The target is a DUF2294 family protein from Actinomycetota.

Target sequence: MASTTDERPTGGSVAAAISNAVVRIMSEYTGRGPTKARASIRDDLIVVLMQDTMTKGERSLYAAGDGDLVLQTRARYQHTMSQDLVAAVEMLTERKVIAFMSANHLDPDMAAETFVLEPAGATGEDGTESPEQSDRSR

Starting minibinder sequence: SPEMDEIKEIAYQLKGILVINYMALRHDPSLTEAQRAKIRAQMEEARKIYKQLDKLGNEVISGSKTLATIRAKLKALRAKYEALKKDVAKN

Co-folded model of the target and the binder:
């Protein structure tokens, strides 16, 4: 059990639930979710790495040499599903998501959905400012 | 321990119910208001059982309760989960 991230007895089930939620949501939007997904949770960072993510239509475009179009299309639908992805992570972690990012890779066929959670300290909704904000005026 | 394994499994299943029901509320326009209220109530029940499982898991880890007490509480929570699961299947 990880000592610094989620100390609750049920914490391991959260990572599994996040990966399954992402697969389900992607399947709802595209008709097909990835066949492999693994969520990693470390402090304020959640990454869901997925494999075998392309739909049949995307695979056909890729085979025809239109990989740039596949990347563009995937970015657009990841944007359209972002509300559901963020909501699922917030429900499952009981923490606020402050940023969502997607990355796509075609060969090998992989994608990553990245969630940055509000820095909580121990419990803190009452906000310690993150020290990695590198604005020179601060 | 087999008790912690069962706690973790039920907790995982309850998290799944939350996501499934959230997606239904967001994306199924055919739901009546009565059906929506039922789905929201199922989500609230799932959250309540989850909190009780988390508390029970802490009792297992701390050793603050007898094994007989832990098993009785877990049996009761499993029964609530099974009733909720059956109710969700009727959606």
């Amino acid at each position: 059990m990880a000592s610094t991230t989620d100390e609750r007895p049920t914490g391991g089930s959260v990572a599994a639930a996040i990966s399954n939620a992402v697969v389900r949501i992607m399947s709802e939007y595209t008709g097909r979710g990835p066949t492999k997904a693994r969520a990693s949770i470390r402090d304020d960072l959640i990454v869901v790495l997925m494999q075998d993510t392309m739909t049949k239509g995307e695979r056909s475009l890729y085979a025809a040499g239109d990989g740039d179009l596949v990347l563009q299309t995937r970015a657009r639908y990841q944007h359209t599903m972002s509300q559901d992805l963020v909501a699922a992570v917030e429900m499952l972690t009981e923490r606020k998501v402050i940023a969502f990012m997607s990355a796509n890779h075609l060969d090998p066929d992989m994608a990553a959905e990245t969630f940055v959670l509000e820095p909580a300290g121990a419990t803190g909704e009452d906000g310690t400012e993150s020290p990695e904000q590198s604005d020179r005026s601060r | 321990s087999p008790e912690m394994d069962e706690i973790k499994e039920i907790a995982y299943q309850l998290k799944g119910i939350l996501v499934i029901n959230y997606m239904a509320l967001r994306h199924d326009p055919s739901l009546t208001e009565a059906q929506r209220a039922k789905i929201r109530a199922q989500m609230e029940e799932a959250r309540k059982i989850y909190k009780q499982l988390d508390k029970l898991g802490n009792e297992v880890i701390s050793g603050s309760k007898t094994l007989a007490t832990i098993r009785a509480k877990l049996k009761a929570l499993r029964a609530k989960y099974e009733a909720l699961k059956k109710d969700v299947a009727k959606n």

All structures and binding outcomes here are computed predictions, and none has been measured.

What happens when Y22L puts leucine in the binder's first helix? It is predicted to weaken binding greatly. Y22 hydrogen-bonds to target D84 and rests against A87 and M91, whereas the leucine variant cannot be placed reliably on the target. This patch may need an aromatic ring's broad face, and the starting design remains the parent sequence.

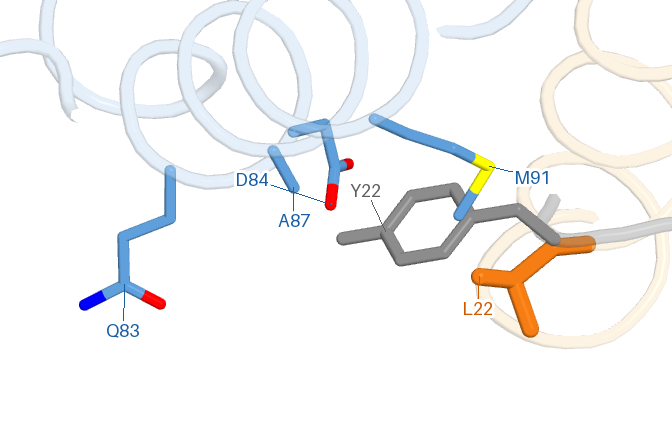
Y22L is shown with the old side chain gray, the new one orange, and target Q83, D84, A87 and M91 blue. Here and below, any dashes link polar atoms that lie close in one sampled model; the discussion ignores those that don't recur across predictions.

What about G16M+Y22F, both in that helix? The modelled interaction gets much stronger, and this becomes the parent sequence. Where glycine made no steady contact, M16 reaches target A17 and N20. F22 gives up target D84 and lies against A87, A88 and M91, while the binder shifts and its L18 meets M91 too. Added nonpolar contact probably helps, though neither substitution can be credited alone.

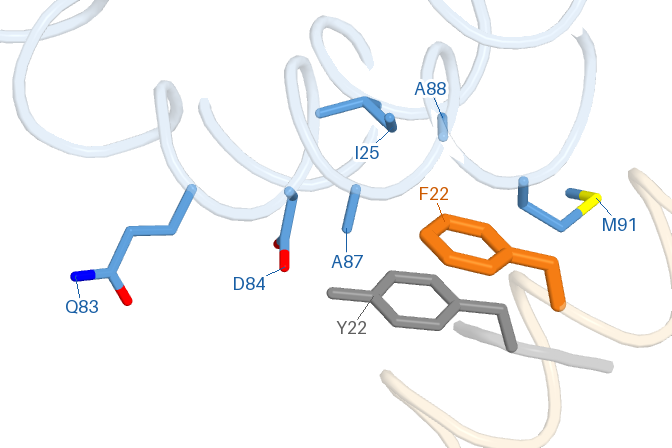
Y22F is shown with target I25, Q83, D84, A87, A88 and M91.

Does D54E, a longer acid in the second helix, make a difference? It is predicted to be tolerated, with no real change, and is not kept. Either acid forms a salt bridge with target R8, touches P9 and hydrogen-bonds to T10, so this loop seems to accept both lengths.

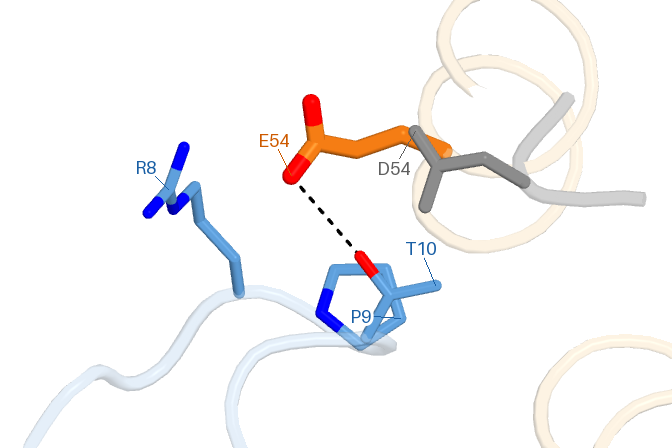
D54E is shown with target R8, P9 and T10.

How does M43Y+Y50H fare in the second helix? It is predicted to be very damaging. In the parent sequence, M43 touches target M91, and Y50 lies against target T10 and hydrogen-bonds to it. The variant has no dependable bound arrangement, leaving each substitution's share unclear.

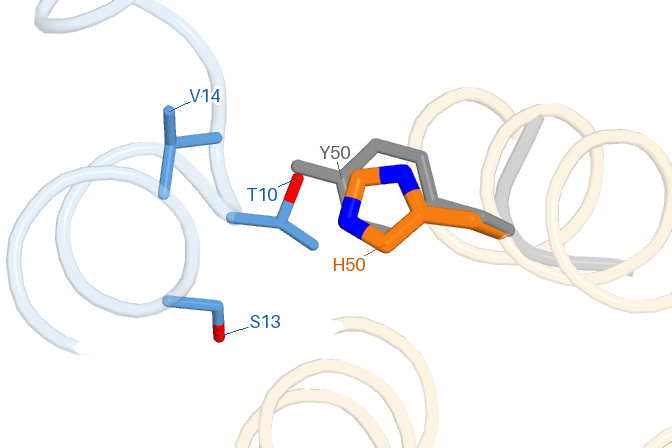
Y50H is overlaid on the parent's pose beside target T10, S13 and V14.

Suppose a methionine in each helix turns aromatic, as in M16Y+M43F? Predicted binding falls sharply. The methionines met target A17, N20 and M91, and the variant's position is uncertain. Rigid rings may fit poorly where flexible chains sat, at either site or both.

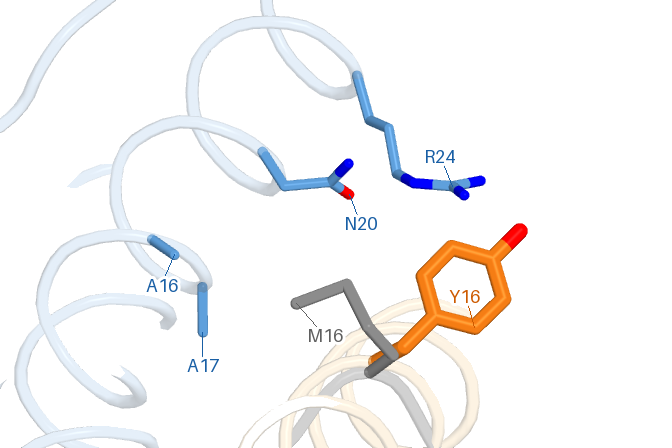
M16Y is overlaid on the parent's pose beside target A16, A17, N20 and R24.

What follows when K15Q removes a charge from the first helix? The modelled interaction gets much weaker. K15 lies along target S13 and A17 and donates a hydrogen bond to the backbone of L92. Glutamine touches A17 and L92 without that bond, suggesting that lysine's reach and charged tip matter. A new salt bridge from binder R47 to target E94 does not compensate.

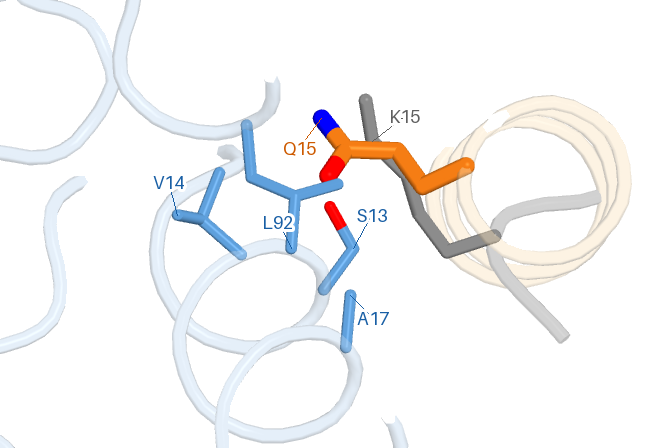
K15Q is shown with target S13, V14, A17 and L92.

And if A11L+M16L adds leucines to the first helix? This is predicted to weaken binding severely. A11 sat against target T10 and M16 against target A17 and N20, but no trustworthy complex emerges for the variant. Crowding at position 11 is one possibility, which this pair cannot establish.

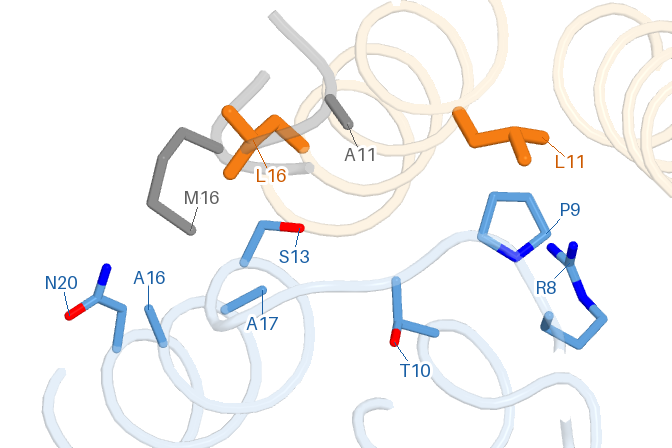
A11L+M16L is shown with target R8, P9, T10, S13, A16, A17 and N20.

What does K51I+D54N do in the second helix? It is predicted to be highly damaging. K51 formed a salt bridge with target E94, and D54 with target R8. Neutral replacements cannot supply these charge pairs, which may be why the variant lacks a well-defined binding position.

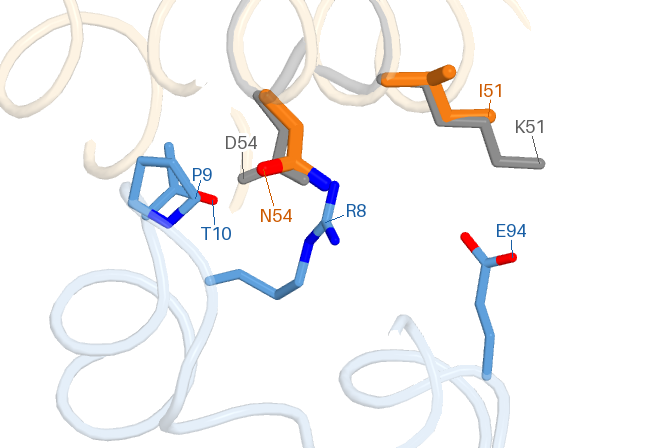
K51I+D54N is overlaid on the parent's pose beside target R8, P9, T10 and E94.

How is the polar substitution M23Q received in the first helix? Modelled binding becomes far weaker. Methionine lies across target R24, I25 and E28, while glutamine keeps R24 and hydrogen-bonds to E28 but leaves I25. Binder H27 also loses its hydrogen bond to target D84.

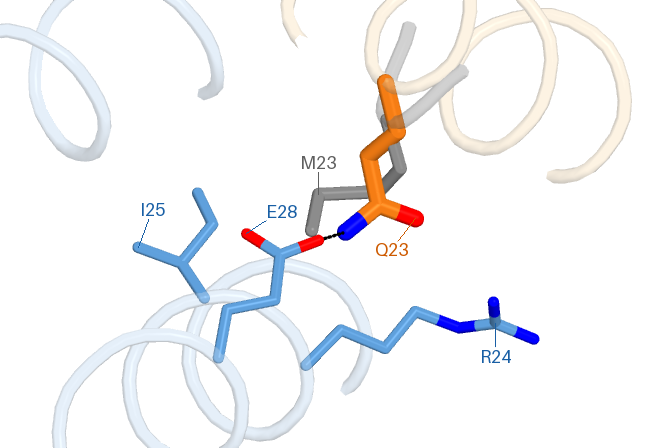
M23Q is shown with target R24, I25 and E28.

What about a ring there, with M23Y? This too is predicted to weaken binding greatly. Tyrosine touches and hydrogen-bonds to target E28 but loses R24 and I25. Both replacements abandon I25, so that nonpolar contact appears more valuable than a hydrogen bond to E28.

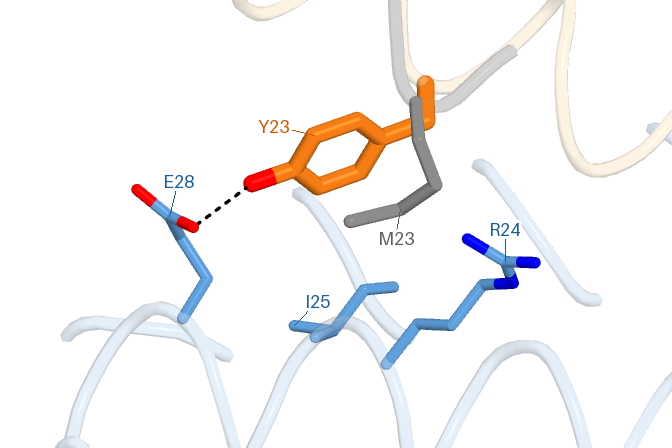
M23Y is shown with target R24, I25 and E28.

What if D54K reverses a charge in the second helix? The predicted damage is large, and the variant cannot be positioned with confidence. Aspartate paired with target R8 and hydrogen-bonded to T10. Lysine would probably repel that arginine, which fits the earlier tolerance of glutamate.

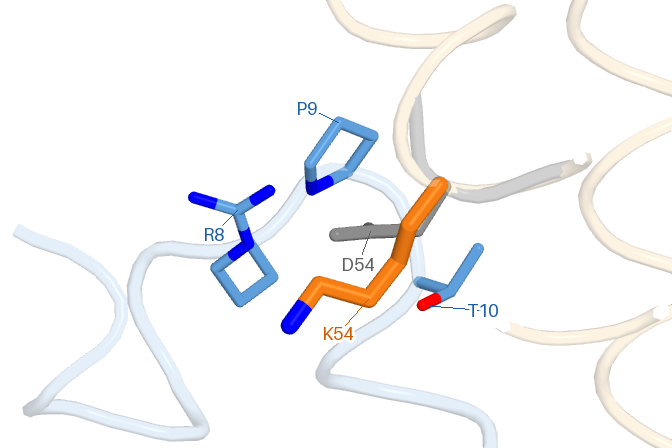
D54K is overlaid on the parent's pose beside target R8, P9 and T10.

Where does I20D+N58L, with a substitution in each helix, lead? It is predicted to strengthen binding, and both enter the parent sequence. I20 only grazed target R24, whereas D20 forms a salt bridge with it. L58 keeps asparagine's contact with target P9 and adds R8. Charge pairing, fuller contact with the loop or both could explain the gain.

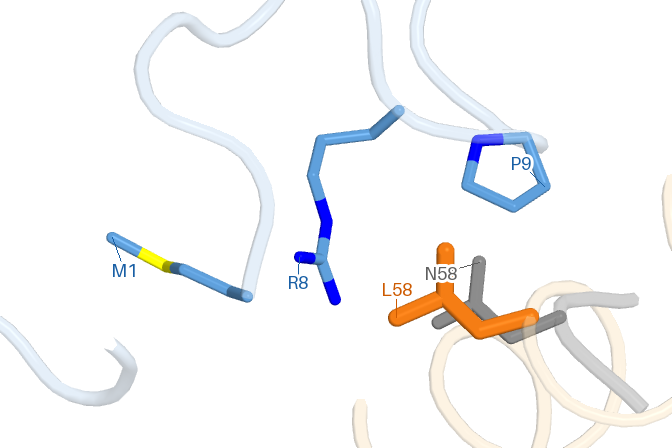
N58L is shown with target M1, R8 and P9.

How does the new parent sequence respond to Y50G+L58E in the second helix? The modelled interaction gets weaker. Glycine loses tyrosine's hold on target T10, and E58 touches target P9 but no longer R8. First-helix hydrogen bonds to target S13 and L92 also disappear, suggesting that the loosening spreads.

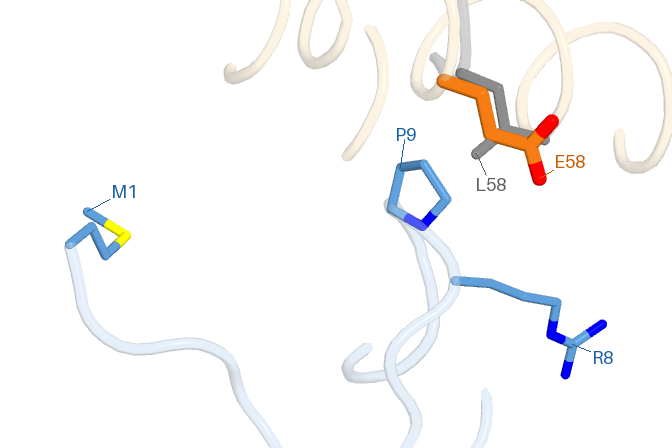
L58E is shown with target M1, R8 and P9.

What does M16L do by itself? Predicted binding is about the same, and methionine stays. Leucine retains target N20 while losing A17, apparently at little cost. This casts suspicion on A11L in the earlier pair, although the parent sequence has since changed.

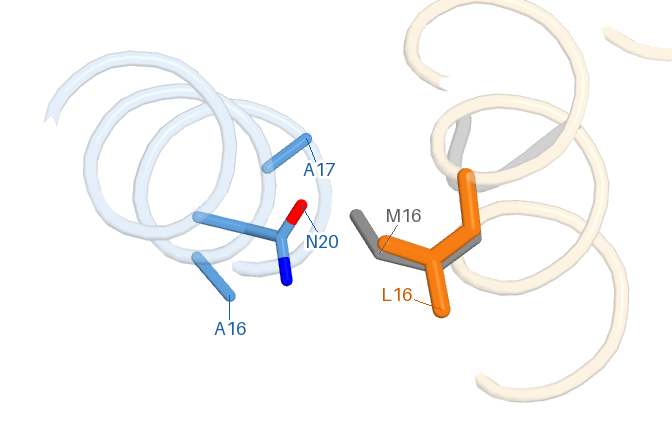
M16L is shown with target A16, A17 and N20.

What should we expect from R26H+G57D? The pair is predicted to weaken binding. In the first helix, arginine's salt bridge to target D84 gives way to a glancing histidine contact. In the second, where glycine only brushed target P9, D57 gains a salt bridge to target R8 and a hydrogen bond to T10. Losing the D84 pairing, along with backbone hydrogen bonds to target S13, may outweigh those gains.

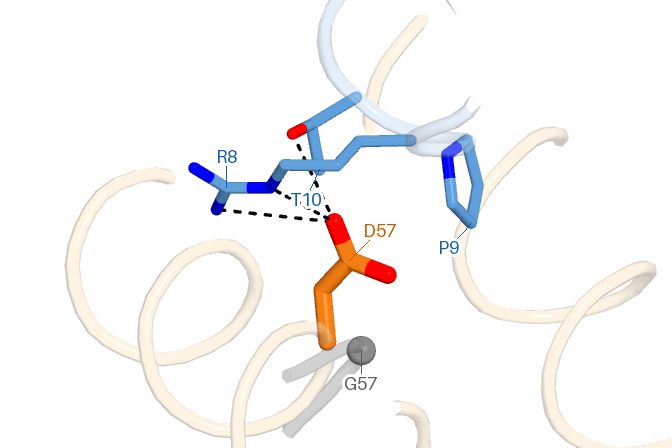
G57D is shown with target R8, P9 and T10.

How about V19M+D54N? The modelled interaction gets far weaker. V19, in the first helix, sits among target A17, A21, R24 and L92, while methionine meets only A21 and M91. N54 keeps the hydrogen bond to target T10 but loses the salt bridge to R8. That fits a need for an acid at position 54, though M19 may contribute.

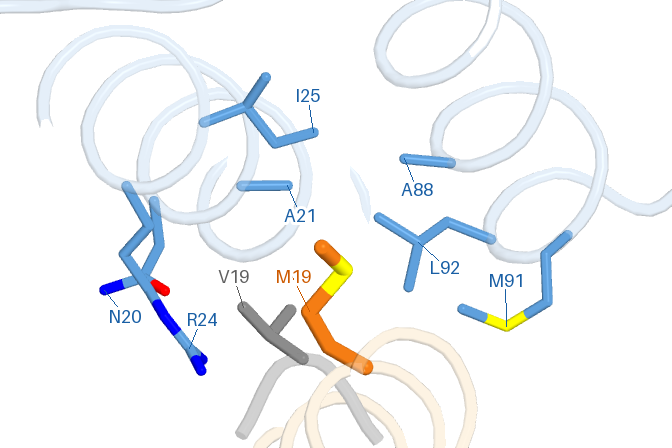
V19M is shown with target N20, A21, R24, I25, A88, M91 and L92.

What comes of I7S+G57V at the edge of the interface? It is predicted to be damaging. Serine loses isoleucine's faint contact with target T10, and valine settles against target P9, which glycine only skimmed. Binder M4 leaves P9, and the backbones of binder K8 and Y12 lose their hydrogen bonds to target S13, so the first helix may be less well seated.

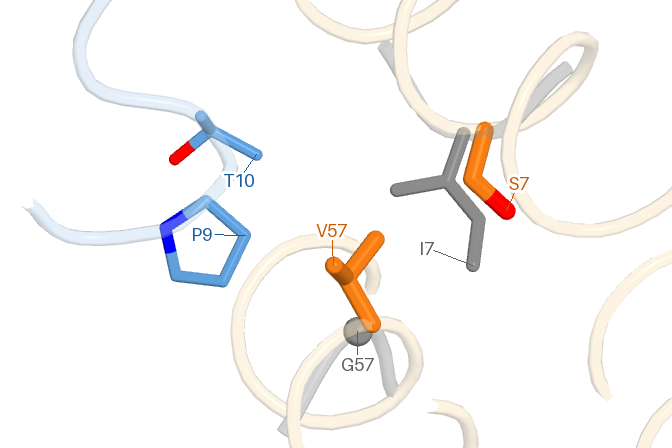
I7S+G57V is shown with target P9 and T10.

What is the effect of Y50H alone? It is predicted to weaken binding greatly. Histidine hydrogen-bonds to target S13 instead of T10, while binder K8 and Y12 lose their backbone bonds to S13. Tyrosine's reach to T10 seems important, but the contacts do not explain why histidine costs more than the earlier pair containing glycine.

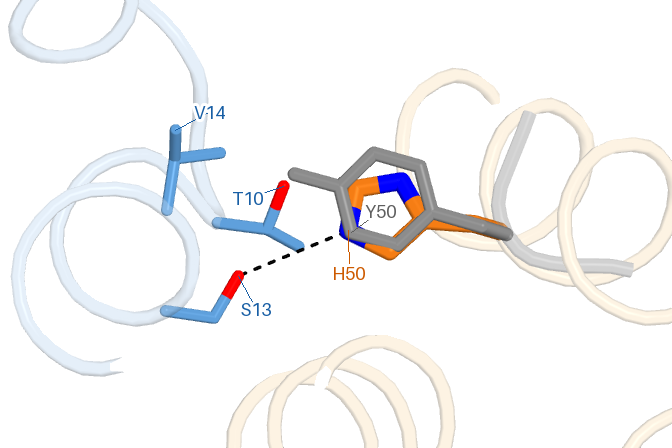
Y50H is shown with target T10, S13 and V14.

And what if V19F puts a ring in the first helix? It is predicted to be advantageous and is kept. Phenylalanine retains target A21 and R24 and exchanges A17 and L92 for I25 and A88, while binder Y12 regains a hydrogen bond to target N20. The ring may fill the space between the target's helices better than valine or methionine.

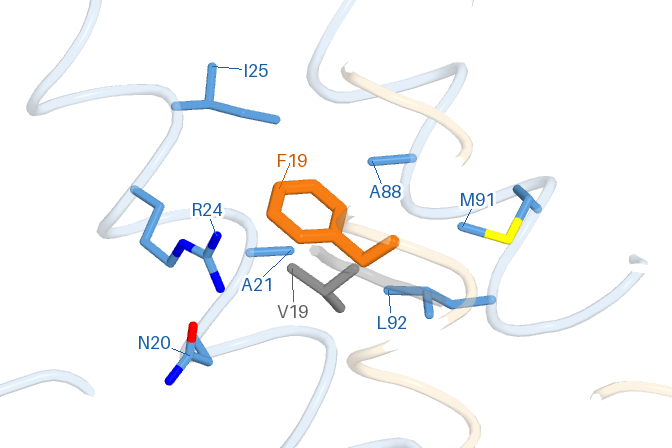
V19F is shown with target N20, A21, R24, I25, A88, M91 and L92.

The best design overall carries G16M+V19F+I20D+Y22F+N58L. Its interface is modelled with confidence, and it is predicted to bind far more strongly than the starting design.

Final sequence: SPEMDEIKEIAYQLKMILFDNFMALRHDPSLTEAQRAKIRAQMEEARKIYKQLDKLGLEVISGSKTLATIRAKLKALRAKYEALKKDVAKN

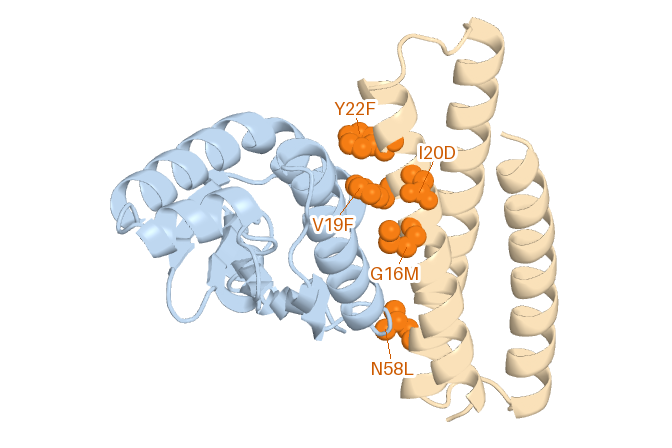
The final complex is shown with the target pale blue, the binder pale orange and the side chains that differ from the start as orange spheres.

What, then, does this target want from a binder? The predictions favor a nonpolar center on the first helix: phenylalanine at 19 against target A21, I25 and A88, an aromatic ring at 22 against target A87 and M91, methionine at 23 against target I25, and methionine or leucine at 16 beside target N20. Around it they favor K15 reaching the backbone of target L92, with D20 and R26 opposite target R24 and D84. On the second helix, they favor Y50, an acid at 54 and L58 to hold the target's loop from R8 to T10. The choices at 20, 26 and 58 rest only on paired substitutions, as does the preference for M16 and F22 over the starting residues.

The predictions argue against leucine at 22, glutamine at 15, glutamine or tyrosine at 23, a shorter side chain at 50, loss of the negative charge at 54 and, less certainly, bulk at 11. In these models, a new hydrogen bond or salt bridge often fails to repay the loss of an established contact.